Biochemist: The target is shikimate kinase from Chitinophaga, possibly just one domain of it: MKLFLLGFMGAGKSYWGKQLAIHWNLPYFDLDEVIVEREGMSVADIFNQKGEDYFRKAEGKVLRELAADNDSFLISCGGGTPCFSDTMDFMNEAGTTIWLNPSLEVMVERLQRKQYKRPLIQDLGTEELMSFTEKKLAERQPFYEQSQIIISEDEITLETFDKLINNA

The starting minibinder is: MKALERLKEFIKASDFTSEEYENAMFFYNEAKAAYKAGKLTEEKLERLYELIVEFFEAIIEARQ

Predicted structure:
């Protein structure tokens, strides 16, 4: 199995990526972690010192190398990964793309439940925060929509993934 | 303006994934554009800064 996990921040890519890799006995790669390891620089340092174009070239190269060097894998991608360097087309040809697409409301509620602080939705500025989030998701959604498997359920289990992979 | 400078410094100093960095920079640019267009008061901009920081801190915590 050659799997690519996609989605917006807060969708659960890191959590589910690790759980699924164990469940299906797959080598697990976090794309950002591999980029950082190969560059010897943090993500922020790459962007600040070398720029976005450099990061996107490194991202596309590492993604393709991981997919070529491994007979099986689960790769958790960055939120922007599908949007650049024809990587969405590459991933769809190389393996199976899975979009984790919980509702924006659920993603925000998950963050609030892990906080002892007041709910974000009740603060001055919440409307702007939600608008910014929606705008960014809308920019990425045309790429995410090209995924072979789309999980829009708010409550997900390992069984959810087993059913979808077996039916794909 | 001081809120925008603080937000930029928060982004530079944070141990972000690529997505977190990109989204934080997007939020920064959107807030900056809205403020320059007169759509945000200084007070709302200050509160928005605090809210954005709390939001990204929660995201970082949640991925642990």
């Amino acid at each position: 199995m050659k799997l690519f996990l996609l989605g917006f921040m807060g969708a659960g890519k890191s959590y589910w990526g690790k759980q699924l890799a164990i469940h299906w006995n797959l080598p697990y790669f976090d794309l950002d972690e591999v980029i950082v390891e190969r560059e010897g620089m943090s993500v922020a340092d790459i962007f600040n010192q070398k720029g976005e174009d450099y990061f996107r070239k490194a991202e596309g190269k590492v993604l393709r190398e991981l997919a070529a060097d491994n007979d099986s894998f689960l790769i958790s991608c960055g939120g922007g990964t599908p949007c650049f360097s024809d990587t969405m087309d590459f991933m769809n040809e190389a393996g199976t793309t899975i979009w984790l697409n919980p509702s924006l409301e659920v993603m925000v509620e998950r963050l609030q439940r892990k906080q002892y602080k007041r709910p974000l939705i009740q603060d001055l500025g919440t409307e702007e925060l939600m608008s910014f989030t929606e705008k960014k998701l809308a920019e990425r959604q045309p790429f995410y929509e090209q995924s072979q498997i789309i999980i829009s359920e708010d409550e997900i289990t390992l069984e959810t993934f087993d059913k979808l992979i077996n039916n794909a | 303006m001081k809120a925008l400078e603080r937000l930029k410094e928060f982004i530079k100093a944070s141990d972000f994934t690529s997505e977190e960095y990109e989204n934080a920079m997007f939020f920064y640019n959107e807030a900056k554009a809205a403020y320059k267009a007169g759509k945000l008061t200084e007070e709302k901009l200050e509160r928005l800064y605090e809210l954005i920081v709390e939001f990204f801190e929660a995201i970082i915590e949640a991925r642990q």

Where do they meet?

Structural biologist: All the structures and binding effects here are computed from models, not measured. The binder's second helix runs from a partly charged site around target Met9, Lys13 and Arg140 to target Phe132 and Lys135. Its third helix covers a largely hydrophobic surface including target Leu111 and Leu129.

Biochemist: I'll compare each trial with the baseline, the best design so far. Binder Glu30, in the second helix, touches target Phe132 and forms a salt bridge with Lys135. Does E30V give better affinity?

Structural biologist: No, poorer predicted affinity. Valine keeps the contact with Phe132 but loses Lys135, so the charge pairing probably matters.

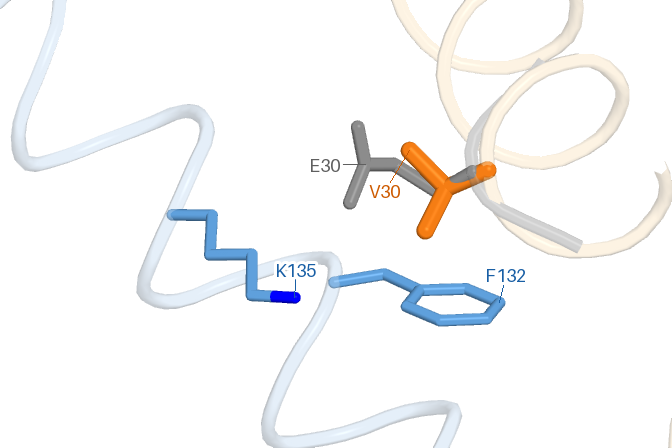
E30V beside target Phe132 and Lys135, with the old side chain gray, the new one orange and target residues blue. Only one of the repeated predictions is pictured each time, with dashes for its possible hydrogen bonds; the text counts only contacts that most of the models share.

Biochemist: Binder Leu51, in the third helix, rests against target Gly125, Thr126 and Leu129. How's binding affected by L51D?

Structural biologist: Negatively, in the prediction. Aspartate only grazes target Leu124 and Thr126. A carboxylate likely suits this mostly nonpolar patch poorly.

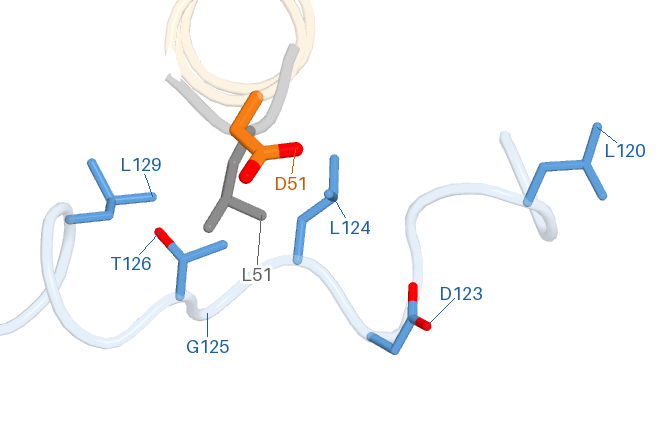
L51D with target Leu124, Gly125, Thr126 and Leu129.

Biochemist: Binder Phe26, in the second helix, lies against target Phe132, Lys135 and Lys136. Does F26L strengthen or weaken the complex?

Structural biologist: It weakens the modelled complex. Leucine reaches only Lys136, suggesting that the broad ring is needed to span this surface.

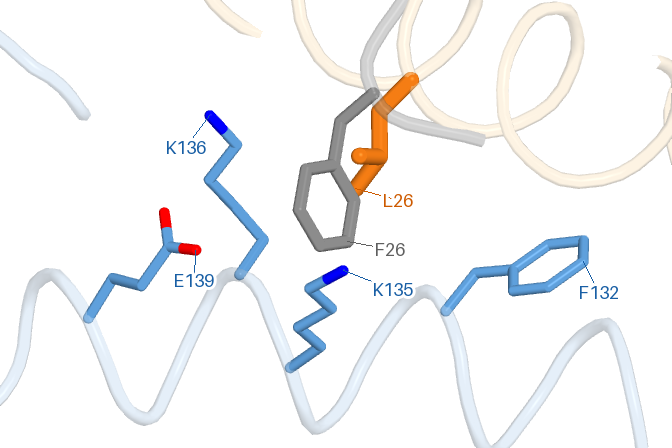
F26L with target Phe132, Lys135 and Lys136.

Biochemist: The binder's loop residue Phe16 brushes target Val43. Binder Tyr21 touches target Ala44 and Phe47 and hydrogen-bonds to Asn48. Is binding impaired by F16L with Y21I?

Structural biologist: No, it's predicted to be preserved, and the baseline stays. Leu16 still brushes Val43. Ile21 loses the hydrogen bond but meets Val43, Ala44 and Phe47, while binder Lys12 picks up Asn48, which may compensate.

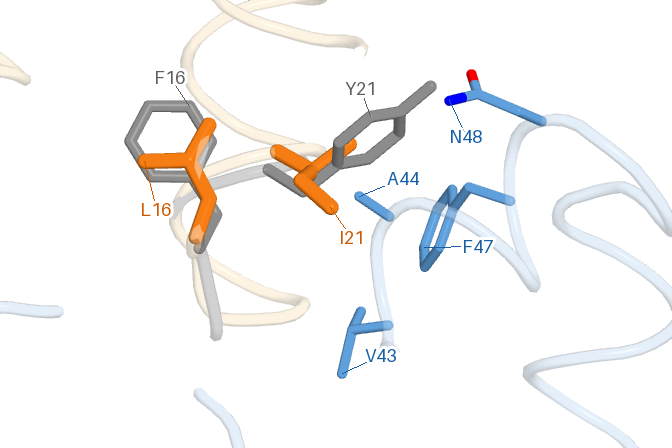
Y21I and F16L with target Val43, Ala44, Phe47 and Asn48.

Biochemist: Binder Glu19, early in the second helix, pairs with target Lys13 and Arg140 and hydrogen-bonds to Met9's backbone. Binder Ile52 grazes target Leu129. With E19K and I52R, is binding stronger or weaker?

Structural biologist: Far weaker, by prediction, and the binder cannot be placed reliably. Lysine near two positive target residues could be repelled, but neither substitution is tested alone.

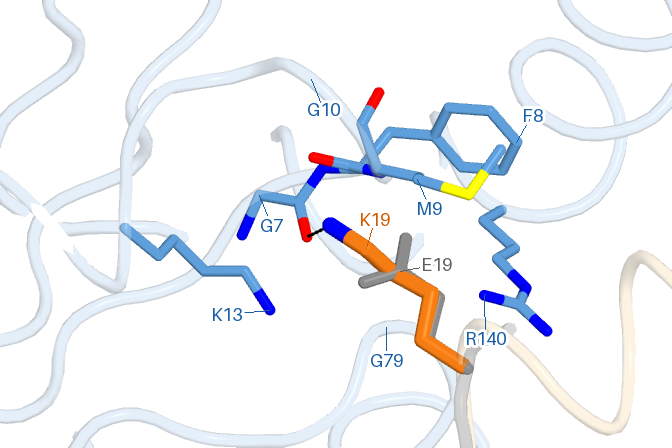
E19K with target Met9, Lys13 and Arg140.

Biochemist: Binder Ser18 hydrogen-bonds to target Asp32 and touches Phe55, while binder Phe26 spans the target's Phe132 patch. How does S18D with F26D fare against the baseline?

Structural biologist: It fares worse in the models. Asp18 gains a salt bridge to target Arg56 but sits near the target's acidic Asp32 and Glu59. Asp26 pairs with target Lys136 but loses Phe132 and Lys135. Repulsion and lost packing may outweigh the new bridges.

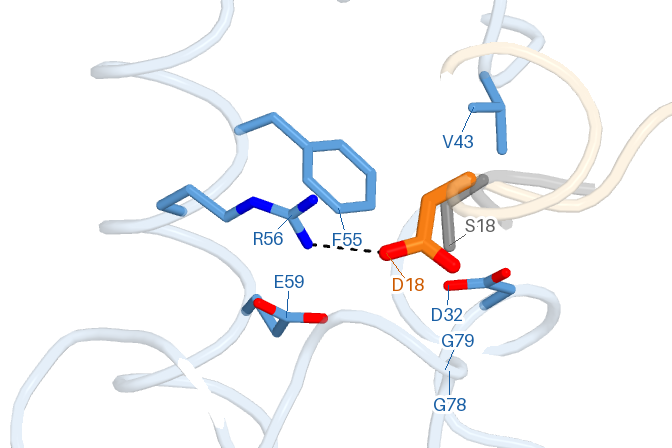
S18D with target Asp32, Phe55, Arg56 and Glu59.

Biochemist: In the binder's third helix, Lys44 touches target Leu124 and pairs with Glu128. Binder Ala58 meets target Leu111 and Gln115, and binder Glu61 has no lasting contact. Do K44I, A58L and E61K give better affinity?

Structural biologist: Yes, better predicted affinity, and all three enter the baseline. Leu58 adds target Gln112, Lys61 skims Gln115, and Ile44 gives up the salt bridge for glancing contacts. Leucine's extra packing might help, but the credit can't be assigned.

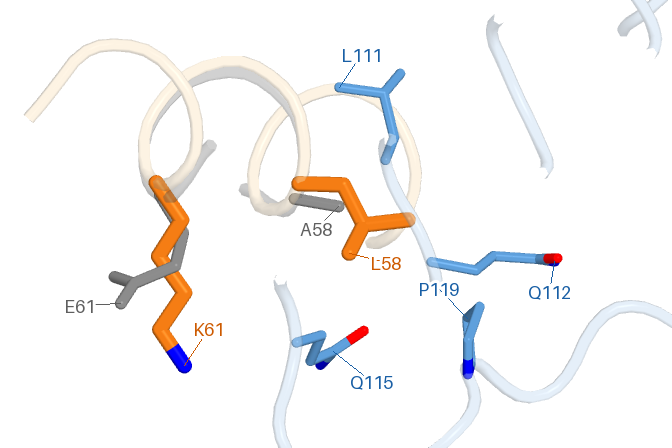
A58L and E61K with target Leu111, Gln112 and Gln115.

Biochemist: Binder Glu30 pairs with target Lys135, binder Leu58 covers target Leu111, Gln112 and Gln115, and binder Ala62 grazes that same Leu111. How's binding affected by E30L, L58G and A62L?

Structural biologist: Very negatively, by prediction. Leu30 loses the salt bridge, Gly58 only brushes target Arg113, and Leu62 finds no steady partner. Lost contacts and glycine's tendency to destabilize helices could both contribute.

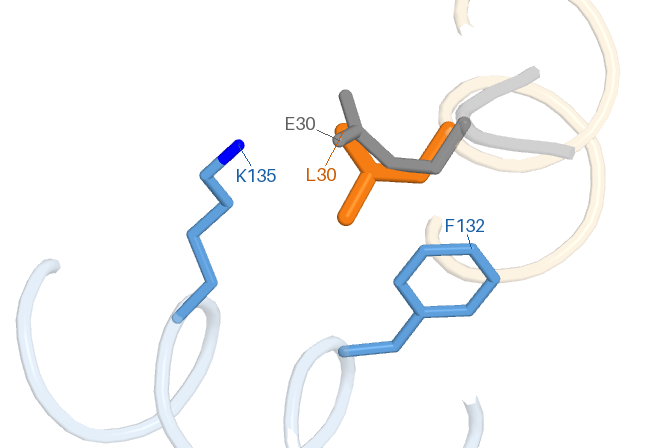
E30L with target Phe132 and Lys135.

Biochemist: Binder Phe16 skims target Val43, binder Glu19 bridges target Lys13 and Arg140, and binder Leu51 now rests on target Gly125. Do F16M, E19R and L51F strengthen or weaken the complex?

Structural biologist: They're predicted to weaken it greatly. Met16 changes little, and Phe51 adds target Leu120 and Asp123. Arg19 bonds to the backbone of target Gly7 and Cys77 but loses both salt bridges and lies near Lys13. I suspect the charge reversal, though it isn't isolated.

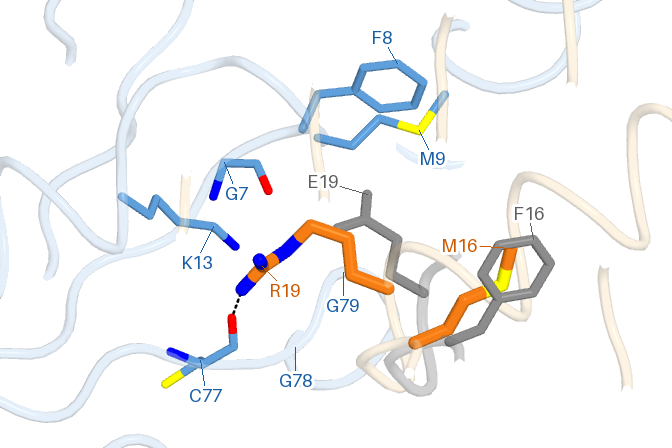
E19R and F16M with target Gly7, Met9, Lys13 and Cys77.

Biochemist: Binder Ala31, in the second helix, sits against target Phe132. Pick the word for binding with A31V: stronger or weaker?

Structural biologist: Weaker, as modelled. Valine still touches Phe132, but binder Leu48 loses that ring and binder Leu40 loses target Glu128. The branched side chain may wedge the surfaces apart.

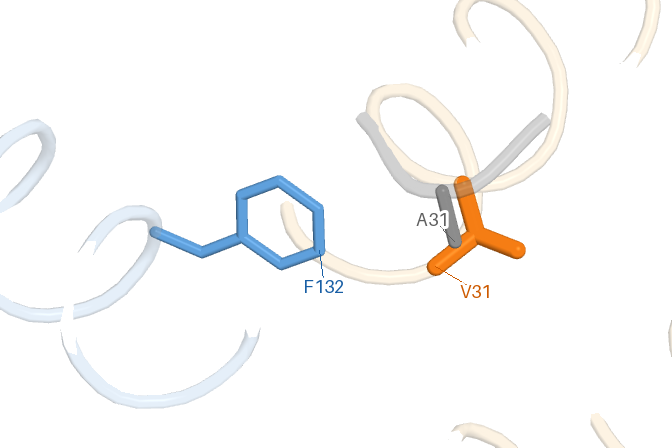
A31V with target Phe132.

Biochemist: Binder Ala34, further along that helix, has no consistent partner, and binder Leu51 touches target Gly125. Is binding impaired by A34L with L51V?

Structural biologist: Not at all; it's predicted to be enhanced, and both are carried forward. Leu34 reaches target Phe132, Val51 meets target Leu120 and Gly125, and binder Glu54 pairs with target Arg118. Wider hydrophobic coverage is a plausible reason, though either substitution could be responsible.

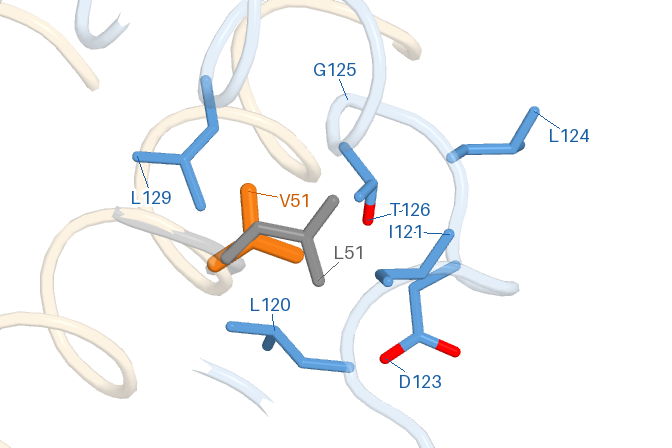
L51V with target Leu120, Gly125 and Leu129.

Biochemist: Binder Arg6, in the first helix, makes no steady contact, while binder Leu58 now meets target Leu111, Gln115 and Tyr116. How does R6K with L58A fare?

Structural biologist: About equally in the models, so the baseline stands. Lys6 stays off the interface, and Ala58 keeps Leu111 and Gln115. Leucine's bulk seems dispensable in this background.

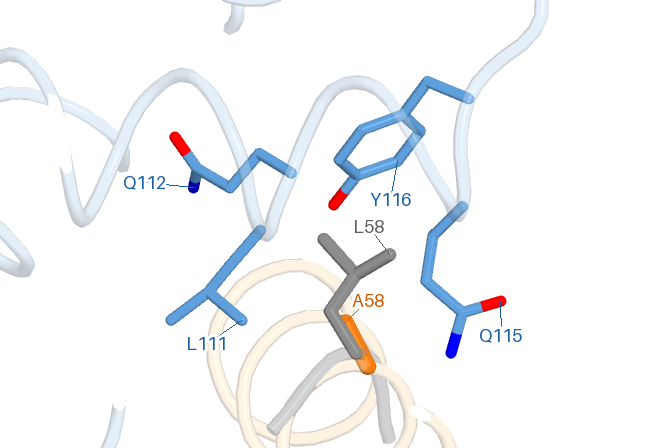
L58A with target Leu111, Gln115 and Tyr116.

Biochemist: Binder Glu20, in the second helix, only grazes target Met9. Does E20A give better affinity than the baseline?

Structural biologist: No, poorer computed affinity. Alanine grazes Met9 too, so the local contacts don't explain it. Elsewhere, the binder's third helix loses some packing, although its Arg63 gains salt bridges to target Asp30 and Glu33.

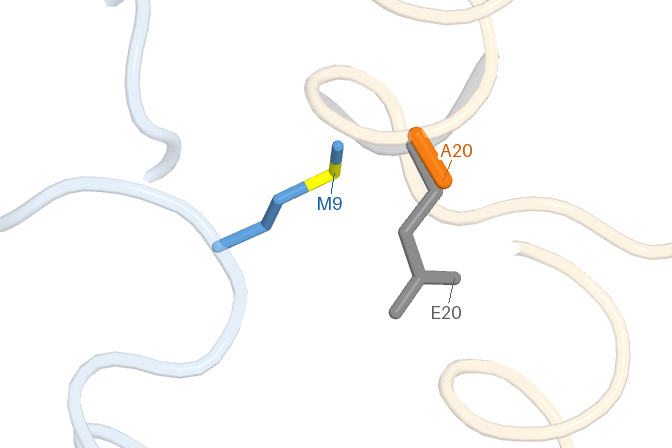
E20A with target Met9.

Biochemist: Binder Glu19 bridges target Lys13 and Arg140 and bonds to the backbone of target Met9 and Gly79. How's binding affected by E19D?

Structural biologist: Positively, by prediction, making this the baseline. Asp19 keeps the Arg140 bridge and Met9 hydrogen bond but loses the bonds to Lys13 and Gly79, while binder Glu20 settles against Met9. The shorter acid may let the helix seat better, though the contacts alone don't account for the gain.

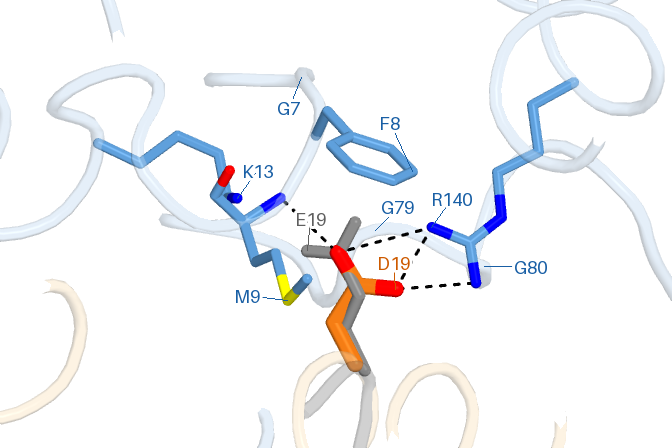
E19D with target Met9, Lys13, Gly79 and Arg140.

Biochemist: Binder Arg6 lacks a partner, binder Ile44 skims target Leu124 and Glu128, and binder Ile59 lies on target Met9 and Leu111. Do R6K, I44R and I59L strengthen or weaken the complex?

Structural biologist: They're predicted to do neither, and none is kept. Lys6 remains unengaged, Leu59 preserves isoleucine's contacts, and Arg44 pairs with Glu128. That salt bridge apparently adds little.

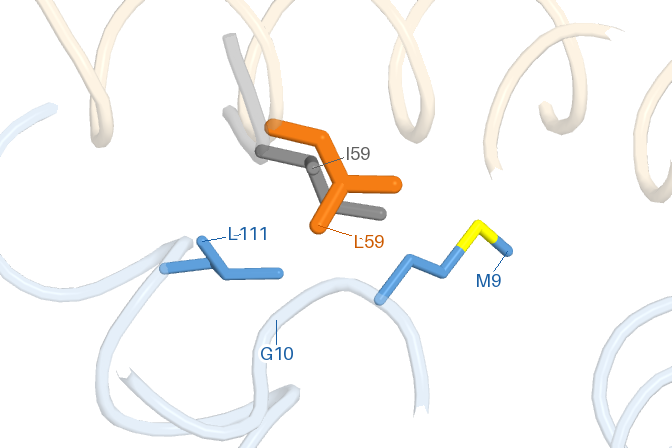
I59L with target Met9, Gly10 and Leu111.

Biochemist: Binder Asp19 pairs with target Arg140, binder Phe27 covers target Leu129, Phe132 and Thr133, and binder Ala31 also meets Phe132. Is binding impaired by D19F, F27Y and A31D?

Structural biologist: Yes, severely impaired in the prediction, with no trustworthy bound arrangement. Removing the acid near Arg140 and bringing polar groups to a hydrophobic patch could each hurt.

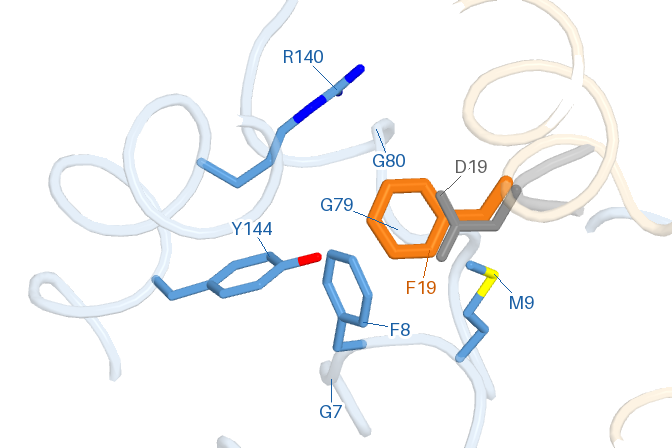
D19F with target Met9, Gly79 and Arg140.

Biochemist: Which design comes out best overall?

Structural biologist: The one carrying E19D, A34L, K44I, L51V, A58L and E61K. Its interface is confidently modelled, and it's predicted to bind far better than the start: MKALERLKEFIKASDFTSDEYENAMFFYNEAKALYKAGKLTEEILERLYEVIVEFFELIIKARQ

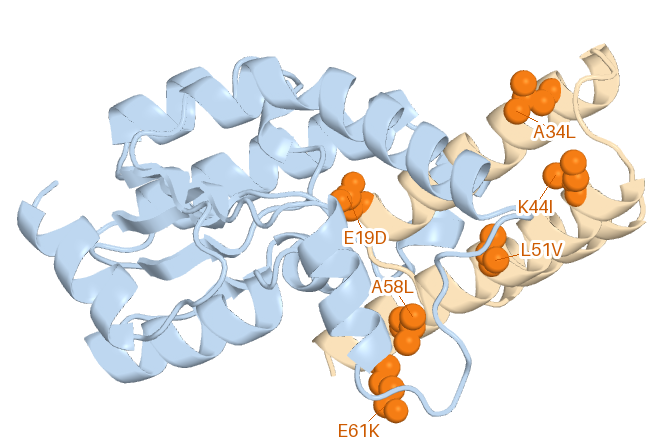
The final complex, with the target pale blue, the binder pale orange and side chains that differ from the start as orange spheres.

Biochemist: What does this target want from a binder?

Structural biologist: The predictions favor an acid at binder position 19, preferably aspartate, facing target Arg140 and Met9's backbone. Around target Phe132 and Lys135, they favor the binder's aromatic Phe26, acidic Glu30 and small Ala31, with Phe27 and Leu34 supplying further hydrophobic contact. Glutamate also beats alanine at binder position 20, for unclear reasons.

Nonpolar side chains at binder positions 48, 51, 55 and 59 cover target Met9, Leu111 and Leu129, and binder Glu22 pairs with target Arg56 and Arg140, though positions 22, 48 and 55 are untested. Binder positions 21, 44 and 58 appear to allow some variety.

The predictions argue against aspartate at binder position 51, leucine at 26 and valine at 30 or 31. With less certainty, since the substitutions come in groups, they also discourage basic or aromatic residues at 19 and glycine at 58.